# A nanobody against small ribosomal subunit protein bS6

The target was small ribosomal subunit protein bS6 from Chloroflexota.

Target sequence (possibly one domain of the protein): MREYELTFIVSPSGEEDQLQATIERVSRLVAGVEGEVTDVQPWGRRRLAYPIRHQRDGYFVTLRLRCRAQATAEIERALGLTEEVLRHLLVRWEAA

Starting nanobody, numbered sequentially rather than by an antibody scheme: EVQLVESGGGLVQAGGSLRLSCVASGITLSKTLMAWYRQPPGNERDWVATIFRDKLSYADSVKGRFTVSRDNAKNTLYLQMNSLEPEDTATYYCWDGKHDIWGQGTLVTVSS

Co-folded model of the target and the binder:
């Protein structure tokens, strides 16, 4: 098991609870590969450096998660298929 | 209608403690992504802590000093702030991440 930070941007255009619903969906994806979300850090609504799918801002959130290194490809694949996720970045977390 | 009302702010000397409250209506706190933010004078709003189901997360600057808790019977979110420093001076906001609703804020001033 290794630790990762997953940062993603949720589209602000959708149902009123889209941020929370997306966090729950991503958490289920992680659980589905026997991983665990250990921390949730919402950044709030932030302006994008450039528009993505015609959105000029989005909800930024960072999750800390634990999973097998082999599971990271499946997590990223599933996030790429998640329409409300405009962008994601998964990096291995290292203690300083 | 979702409403969040913060209270418990005030003036406190460095090293002191305060407990902030956020009374919620129109939501069920145990099922809602909730967070505390703060806005120091002249600065942007910063994340402080998150509670989502049983997961607690804290900004590095407050870890070990601040504690988030929830009283589901009173539908109230708390922020216990210990070992306060002048840098903790800010207006503190409760945020409902499910509906993107903010409270009006409660001012905390920490004097040296």
């Amino acid at each position: 098991m290794r630790e990762y930070e997953l940062t993603f941007i949720v589209s602000p255009s959708g149902e009123e609870d889209q941020l929370q619903a997306t966090i729950e969906r991503v958490s289920r994806l992680v659980a589905g590969v026997e991983g665990e979300v250990t921390d949730v850090q919402p950044w709030g609504r932030r302006r994008l450096a450039y528009p993505i799918r015609h959105q000029r801002d989005g909800y930024f959130v960072t999750l800390r998660l634990r999973c097998r290194a082999q599971a990271t490809a499946e997590i990223e694949r599933a996030l790429g298929l998640t329409e409300e996720v405009l962008r994601h970045l998964l990096v291995r977390w290292e203690a300083a | 209608e979702v409403q969040l009302v913060e209270s418990g702010g005030g003036l406190v000397q460095a090293g002191g403690s305060l407990r902030l409250s956020c009374v919620a209506s129109g939501i069920t706190l145990s099922k809602t992504l909730m967070a505390w933010y703060r806005q120091p004078p002249g600065n942007e709003r910063d994340w402080v802590a998150t509670i989502f189901r049983d997961k607690l997360s804290y900004a590095d600057s407050v870890k070990g000093r601040f504690t988030v808790s929830r009283d589901n019977a009173k539908n109230t979110l708390y922020l216990q702030m210990n070992s306060l420093e002048p840098e903790d001076t800010a207006t503190y906001y409760c945020w409902d991440g499910k509906h993107d609703i903010w409270g009006q804020g409660t001012l905390v001033t920490v004097s040296s």

None of these binders was made or tested, and all structures and binding effects are predictions.

## CDR1 and CDR2 along the target's strand and helix

Round 1 combined A35F in CDR1 with K55L in CDR2. One would expect this variant to bind far more weakly than the starting design. The binder's Ala35 had grazed target Pro42, and its Lys55 had hydrogen-bonded to the backbone of target Val37. The variant could not be placed reliably, so crowding by the new phenyl ring was only a possibility.

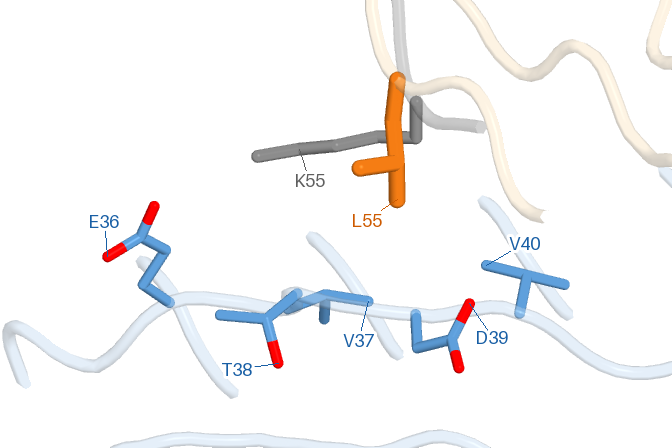
K55L near target Glu36 to Val40, with the old side chain gray, the new one orange and target residues blue. In every panel, a dashed line is a polar contact in that particular model; the text follows the consensus of the predictions, so the two can differ.

Round 2 paired F52M with K55Y, and the binder appeared to grip much less tightly in the model. Its Phe52 had rested against Gln20 and Glu24 of the target's helix, whereas methionine touched Ile23. Tyr55 traded the hydrogen bond to target Val37 for contact with Val40, and binder Leu33 reached target Leu19. These greasy contacts apparently did not replace what was lost.

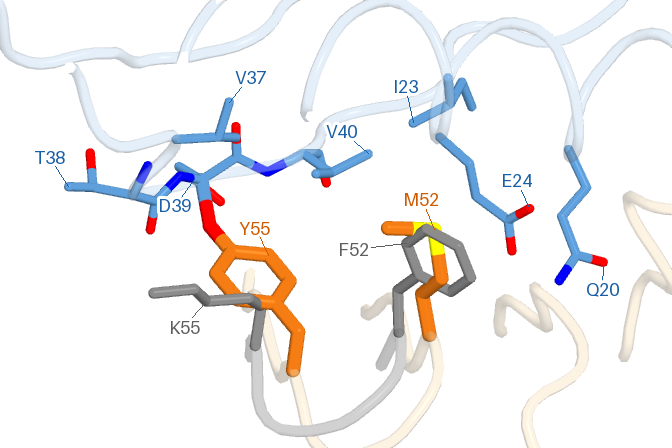
K55Y and F52M with target Gln20, Ile23, Glu24 and Val37 to Val40.

Round 3 introduced L33G and K55E. Predicted affinity fell sharply, and no dependable binding geometry emerged. The binder's Leu33 had held target Gln20 through both close contact and a backbone hydrogen bond. Glycine removed that side chain, while glutamate at 55 would put negative charge near target Asp39. Either could have hurt.

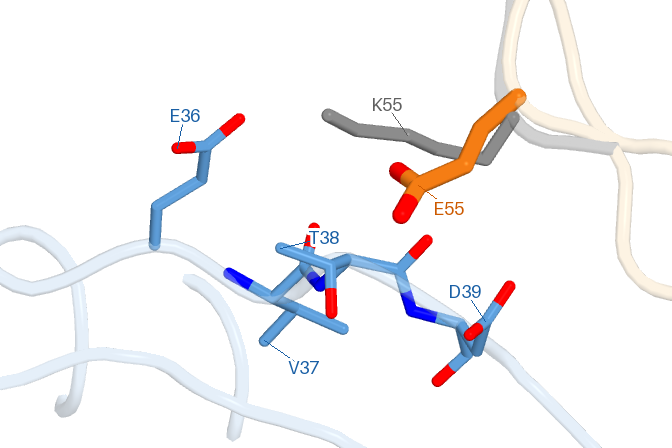
K55E, overlaid on the earlier design's pose, beside target Glu36 to Asp39.

Round 4 tried F52R and L56N, both in CDR2. The modelled complex was likely looser than the starting one. Binder Arg52 lay against target Val40 instead of the helix, and Asn56 lost leucine's faint touch on target Asp39. The binder's Lys55 and Lys98 also let go of target Val37 and Gln20, respectively. Arginine might have paired with target Glu24, but no such salt bridge appeared.

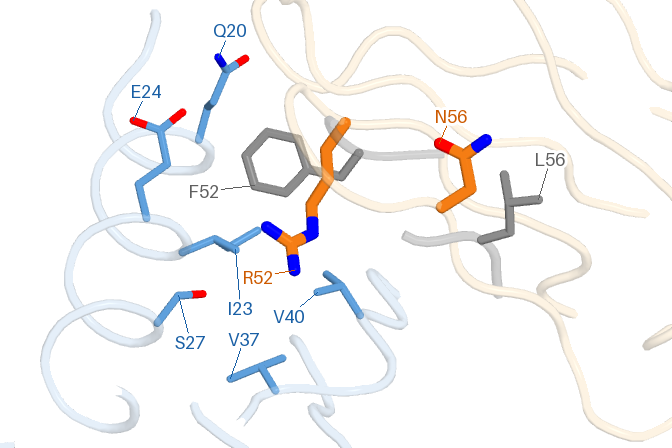
F52R and L56N with target Gln20, Ile23, Glu24, Ser27, Val37 and Val40.

## The surface around target Val40 and Pro42

Round 5 made S57T in CDR2 and W95H in CDR3. One would expect much weaker binding from this pair, which left the binder's position uncertain. Its Ser57 had sat against target Asp39 and hydrogen-bonded to the Val40 backbone, while its Trp95 covered target Leu19 and Pro42. Threonine may have crowded the strand, or the smaller, more polar histidine may have covered that hydrophobic patch poorly.

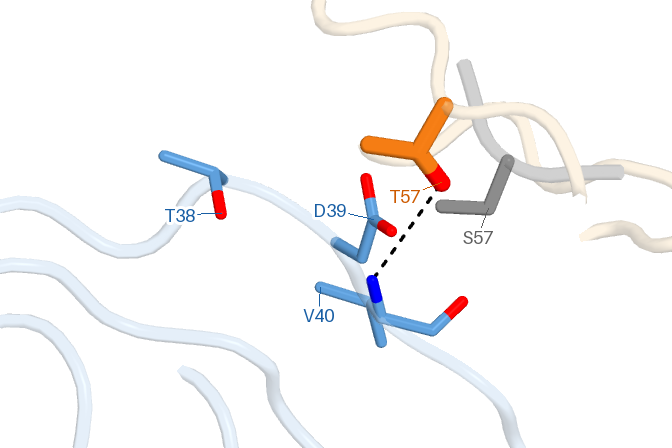
S57T beside target Thr38, Asp39 and Val40.

With T50L and D100E in round 6, the binder was predicted to hold far less tightly and found no clear orientation. Its Thr50 had touched target Val40 and Pro42 and hydrogen-bonded to the Val40 backbone, which a leucine side chain cannot do. Glutamate also lengthened binder residue 100, which had leaned on target Tyr59, so the cause remained open. The starting nanobody was still the best design so far.

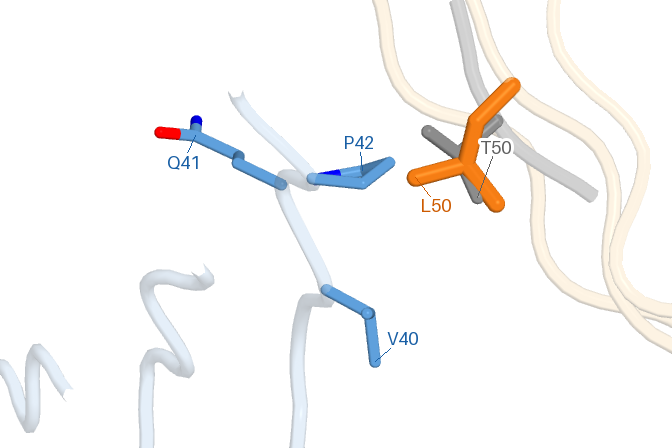
T50L with target Val40, Gln41 and Pro42.

## Binder residues facing target Gln20, Asp39 and Tyr59

Round 7 combined T32S with K55L. Computed affinity increased, and both mutations were carried forward in the new best design so far. Binder residue 32 only brushed target Gln20, before and after. Leu55 gave up lysine's hydrogen bond to the target Val37 backbone and settled against Thr38 and Asp39. Even polar residues offer carbon surfaces for a compact aliphatic side chain to cover, which may explain the gain, although T32S could have contributed. The shared K55L also pointed to A35F as the likelier problem in round 1.

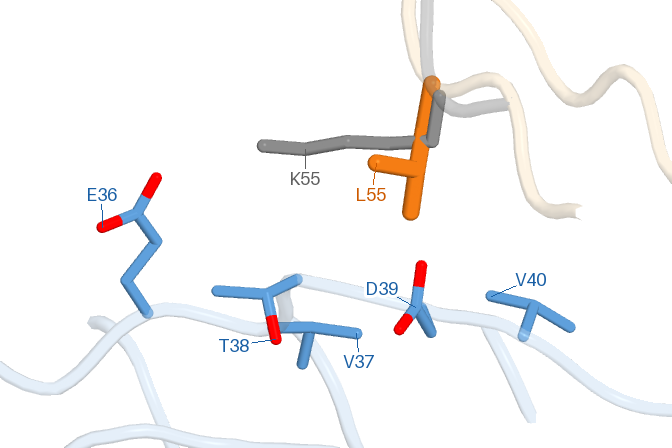
K55L against target Glu36 to Val40.

Round 8 added L33F and S57H. The predicted complex was likely much looser than with the best design so far, and its arrangement was unresolved. Rings replaced binder Leu33, beside target Gln20, and binder Ser57, beside target Asp39 and Val40. One or both sites may have lacked the room.

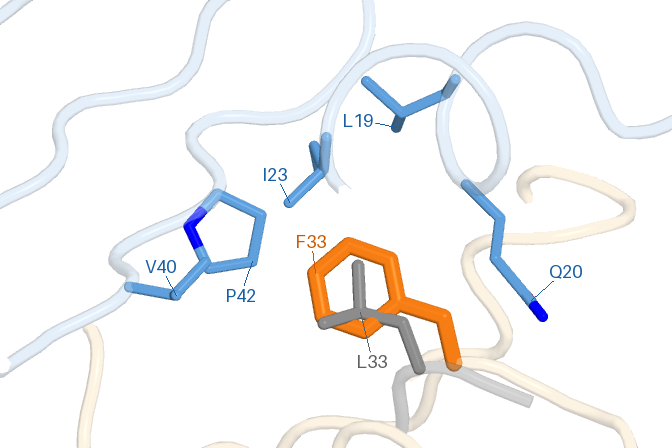
L33F among target Leu19, Gln20, Ile23, Val40 and Pro42.

Round 9 brought L55V and D100Q. One would expect tighter binding from this variant, which became the best design so far and the base for subsequent mutations. Binder Val55 kept leucine's contacts with target Thr38 and Asp39. Gln100 stayed against target Tyr59, without the hydrogen bond that aspartate had made in the round 7 design. Binder Thr50 lost touch with target Pro42, and binder His99 no longer lay against target Glu16.

These contacts did not explain the gain. Valine's preference for strands might have helped, as might removing a negative charge near the target's acidic Glu16 and Asp17.

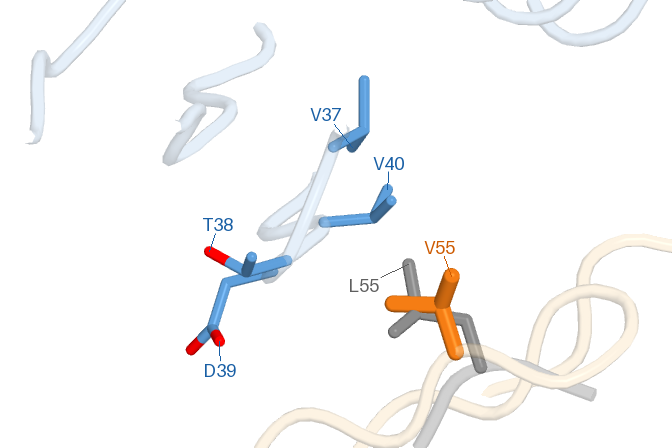
L55V with target Val37 to Val40.

## CDR2 at the edge of the target's strand

With F52R and S57N in round 10, the binder appeared to bind much more weakly in the prediction, without a trustworthy placement. By then its Phe52 spanned target Gln20, Ile23 and Glu24, a surface that plausibly suited a flat ring better than a flexible, charged chain. Asparagine at 57 may also have disturbed the hydrogen bond to the target Val40 backbone.

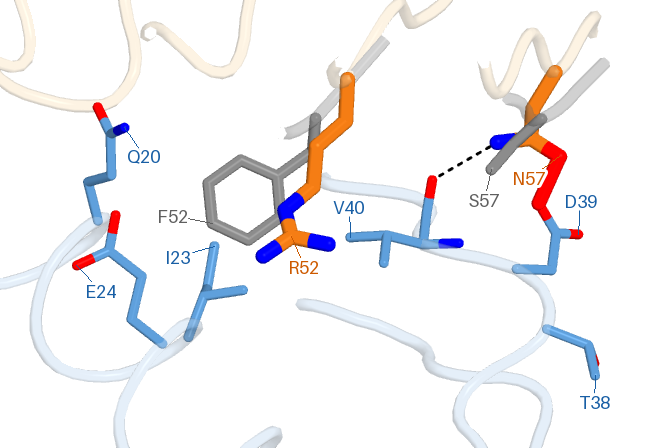
F52R and S57N with target Gln20, Ile23, Glu24 and Thr38 to Val40.

Round 11 joined S57N to Y58W. Predicted affinity dropped steeply, and the model again settled on no definite arrangement. Binder Tyr58 had made only glancing contact with target Asp39. Because Ser57 was more closely engaged, its replacement was the stronger suspect, though tryptophan's bulk could not be excluded.

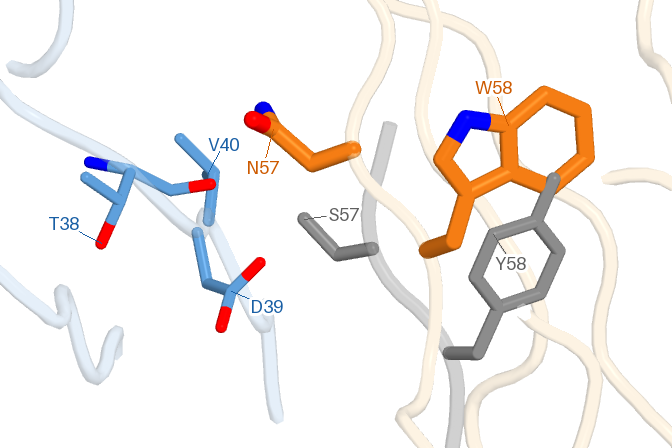
S57N and Y58W next to target Thr38, Asp39 and Val40.

## CDR3 and the binder's contacts across the interface

Round 12 tried V55L and G97L, and the modelled complex was likely far looser than the round 9 one. Binder Leu55 touched target Thr38 but not Asp39. Leu97 pressed on target Leu19 and Pro42, where glycine had skimmed Leu19 and Gln20. Binder Leu33 reached target Ile23, Trp95 reached target Gly44, and Gln100 hydrogen-bonded to target Tyr59. However, binder Thr50 stopped resting on target Val40, and Phe52 left target Gln20 and Ile23. Added bulk may have shifted the binder off its central contacts.

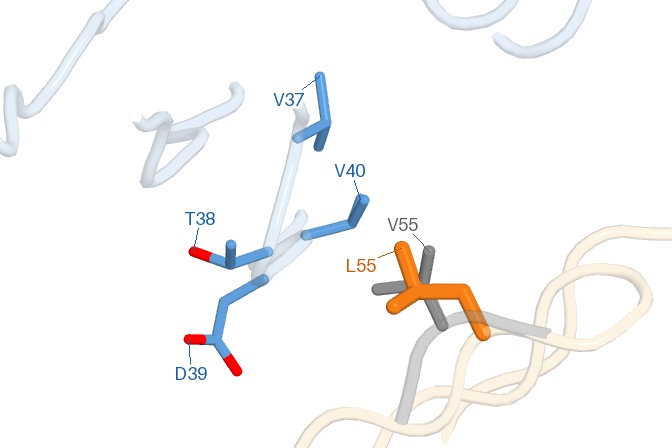
V55L beside target Val37 to Val40.

Round 13 paired V55L with Q100N. One would expect this variant to bind far more weakly than the best design so far. Binder Leu55 retained target Thr38 and Asp39, and Asn100 added a hydrogen bond to its contact with target Tyr59. Binder Ser57 and the Lys98 backbone gained hydrogen bonds to target Asp39 and Gln20, respectively, and His99 returned to target Glu16. Binder Thr50 no longer nestled against target Val40, but the contacts hardly accounted for so large a decline.

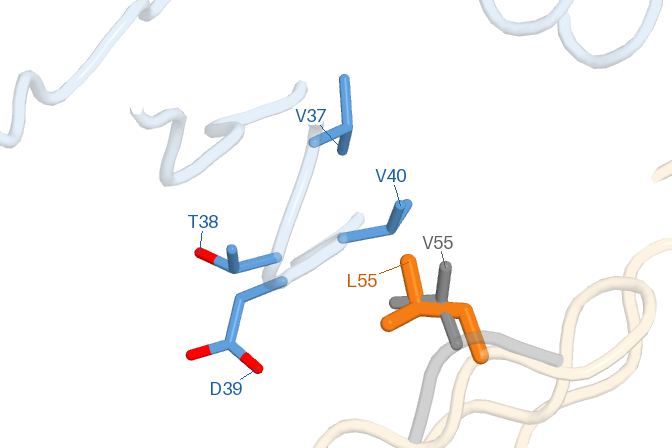
V55L with target Val37, Thr38, Asp39 and Val40.

## Binder residues around the target's helix and strand

With S32A and L33R in round 14, the binder was predicted to attach far less tightly, in no well-defined position. Its Ser32 had been marginal to target Gln20, while its Leu33 was closely engaged there. Arginine would bring a long, charged chain near hydrophobic target Ile23 and Val40, a plausible mismatch.

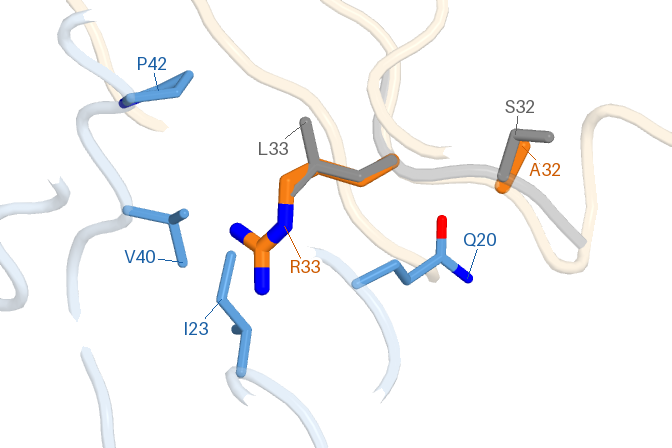
L33R and S32A, overlaid on the earlier design's pose, near target Gln20, Ile23, Val40 and Pro42.

Round 15 introduced K31S and S57L. Computed affinity decreased greatly, with no reliable fit to the target. Binder Lys31 had bonded to target Gln20 through its backbone, which serine could in principle also do. Leucine at 57 was bulkier than serine and had no hydroxyl to offer the target Val40 backbone, making it the more plausible cause.

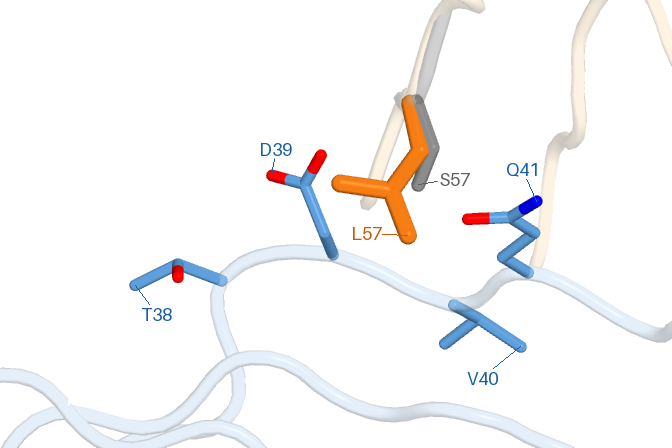
S57L, overlaid on the earlier design's pose, beside target Thr38 to Gln41.

Round 16 combined V55F and Q100W. The predicted complex was likely much looser and could not be modelled with any certainty. Binder Val55 had fitted against target Thr38 and Asp39, and Gln100 against target Tyr59. Large rings offered more surface, but at least one may have been too big for its site.

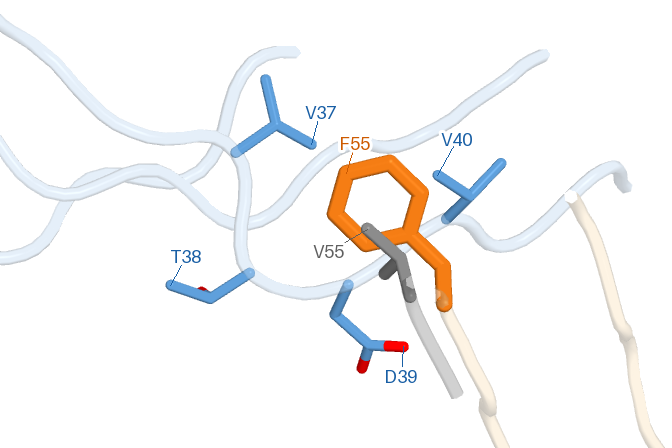
V55F with target Val37 to Val40.

Round 17 made G97T and K98Y in CDR3. One would expect far weaker binding than with the best design so far. Binder Thr97 firmed up glycine's light contact with target Leu19 and Gln20, and Tyr98 touched target Asp17 as well as lysine's partner, Gln20. Across the interface, binder Val55 lost target Thr38 and Asp39. As in round 12, a fuller CDR3 may have gained local contact at the expense of CDR2.

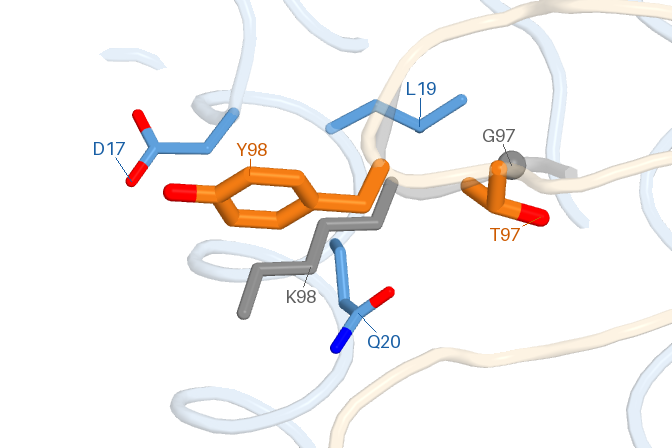
K98Y and G97T with target Asp17, Leu19 and Gln20.

With V55L and S57N in round 18, the binder appeared to bind much less tightly in the model. Its Leu55 kept target Thr38 but lost Asp39, while Asn57 touched Asp39 without serine's hydrogen bond to the target Val40 backbone. Binder Thr50 moved its nonpolar contact from target Val40 to Pro42, and binder Leu33 stopped leaning on target Gln20. The missing bond supported a role for serine, although every return to Leu55 had also fared badly.

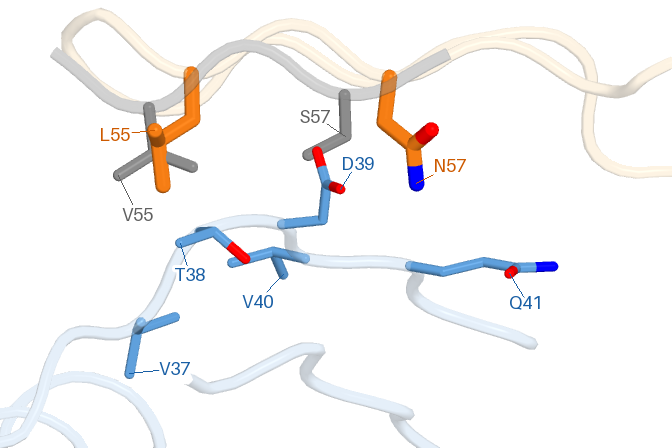
V55L and S57N along target Val37 to Gln41.

## The interface as a whole

The best design overall came from round 9 and carried T32S, K55V and D100Q relative to the start. It was predicted to bind more tightly than the starting nanobody, with moderate confidence in its interface.

Final sequence: EVQLVESGGGLVQAGGSLRLSCVASGITLSKSLMAWYRQPPGNERDWVATIFRDVLSYADSVKGRFTVSRDNAKNTLYLQMNSLEPEDTATYYCWDGKHQIWGQGTLVTVSS

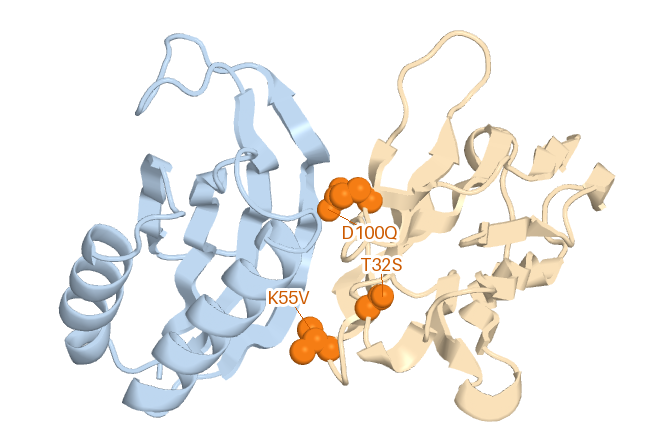
The final complex, with the target pale blue, the binder pale orange and the side chains that differ from the start as orange spheres.

The predictions favored a binder that engaged the target's strand and helix together. On the strand, binder Tyr37 hydrogen-bonded to the target Pro42 backbone, and the small hydroxyl-bearing Thr50 and Ser57 to that of Val40. Binder Trp47 covered target Gln41 and Pro42, while Trp95 bridged Pro42 and Leu19. On the helix, the backbones of binder Lys31 and Leu33 held target Gln20, with Lys98 alongside. The ring of binder Phe52 lay over target Gln20, Ile23 and Glu24, and binder Arg53 formed a salt bridge with Glu24.

At the margins, the predictions favored a compact aliphatic residue at binder position 55, against target Thr38 and Asp39, and neutral glutamine at 100, against target Tyr59. Binder Lys63 remained near the like-charged target Arg64, a possible repulsion that was never explored.

The results argued against enlarging binder Ala35, Ser57 or Gly97, replacing Leu33, Thr50, Phe52 or Trp95, or placing an aromatic or acidic residue at 55. Because every mutation came paired with another, these preferences were inferences. Preserving the central fit seemed to matter more to predicted binding than adding contacts.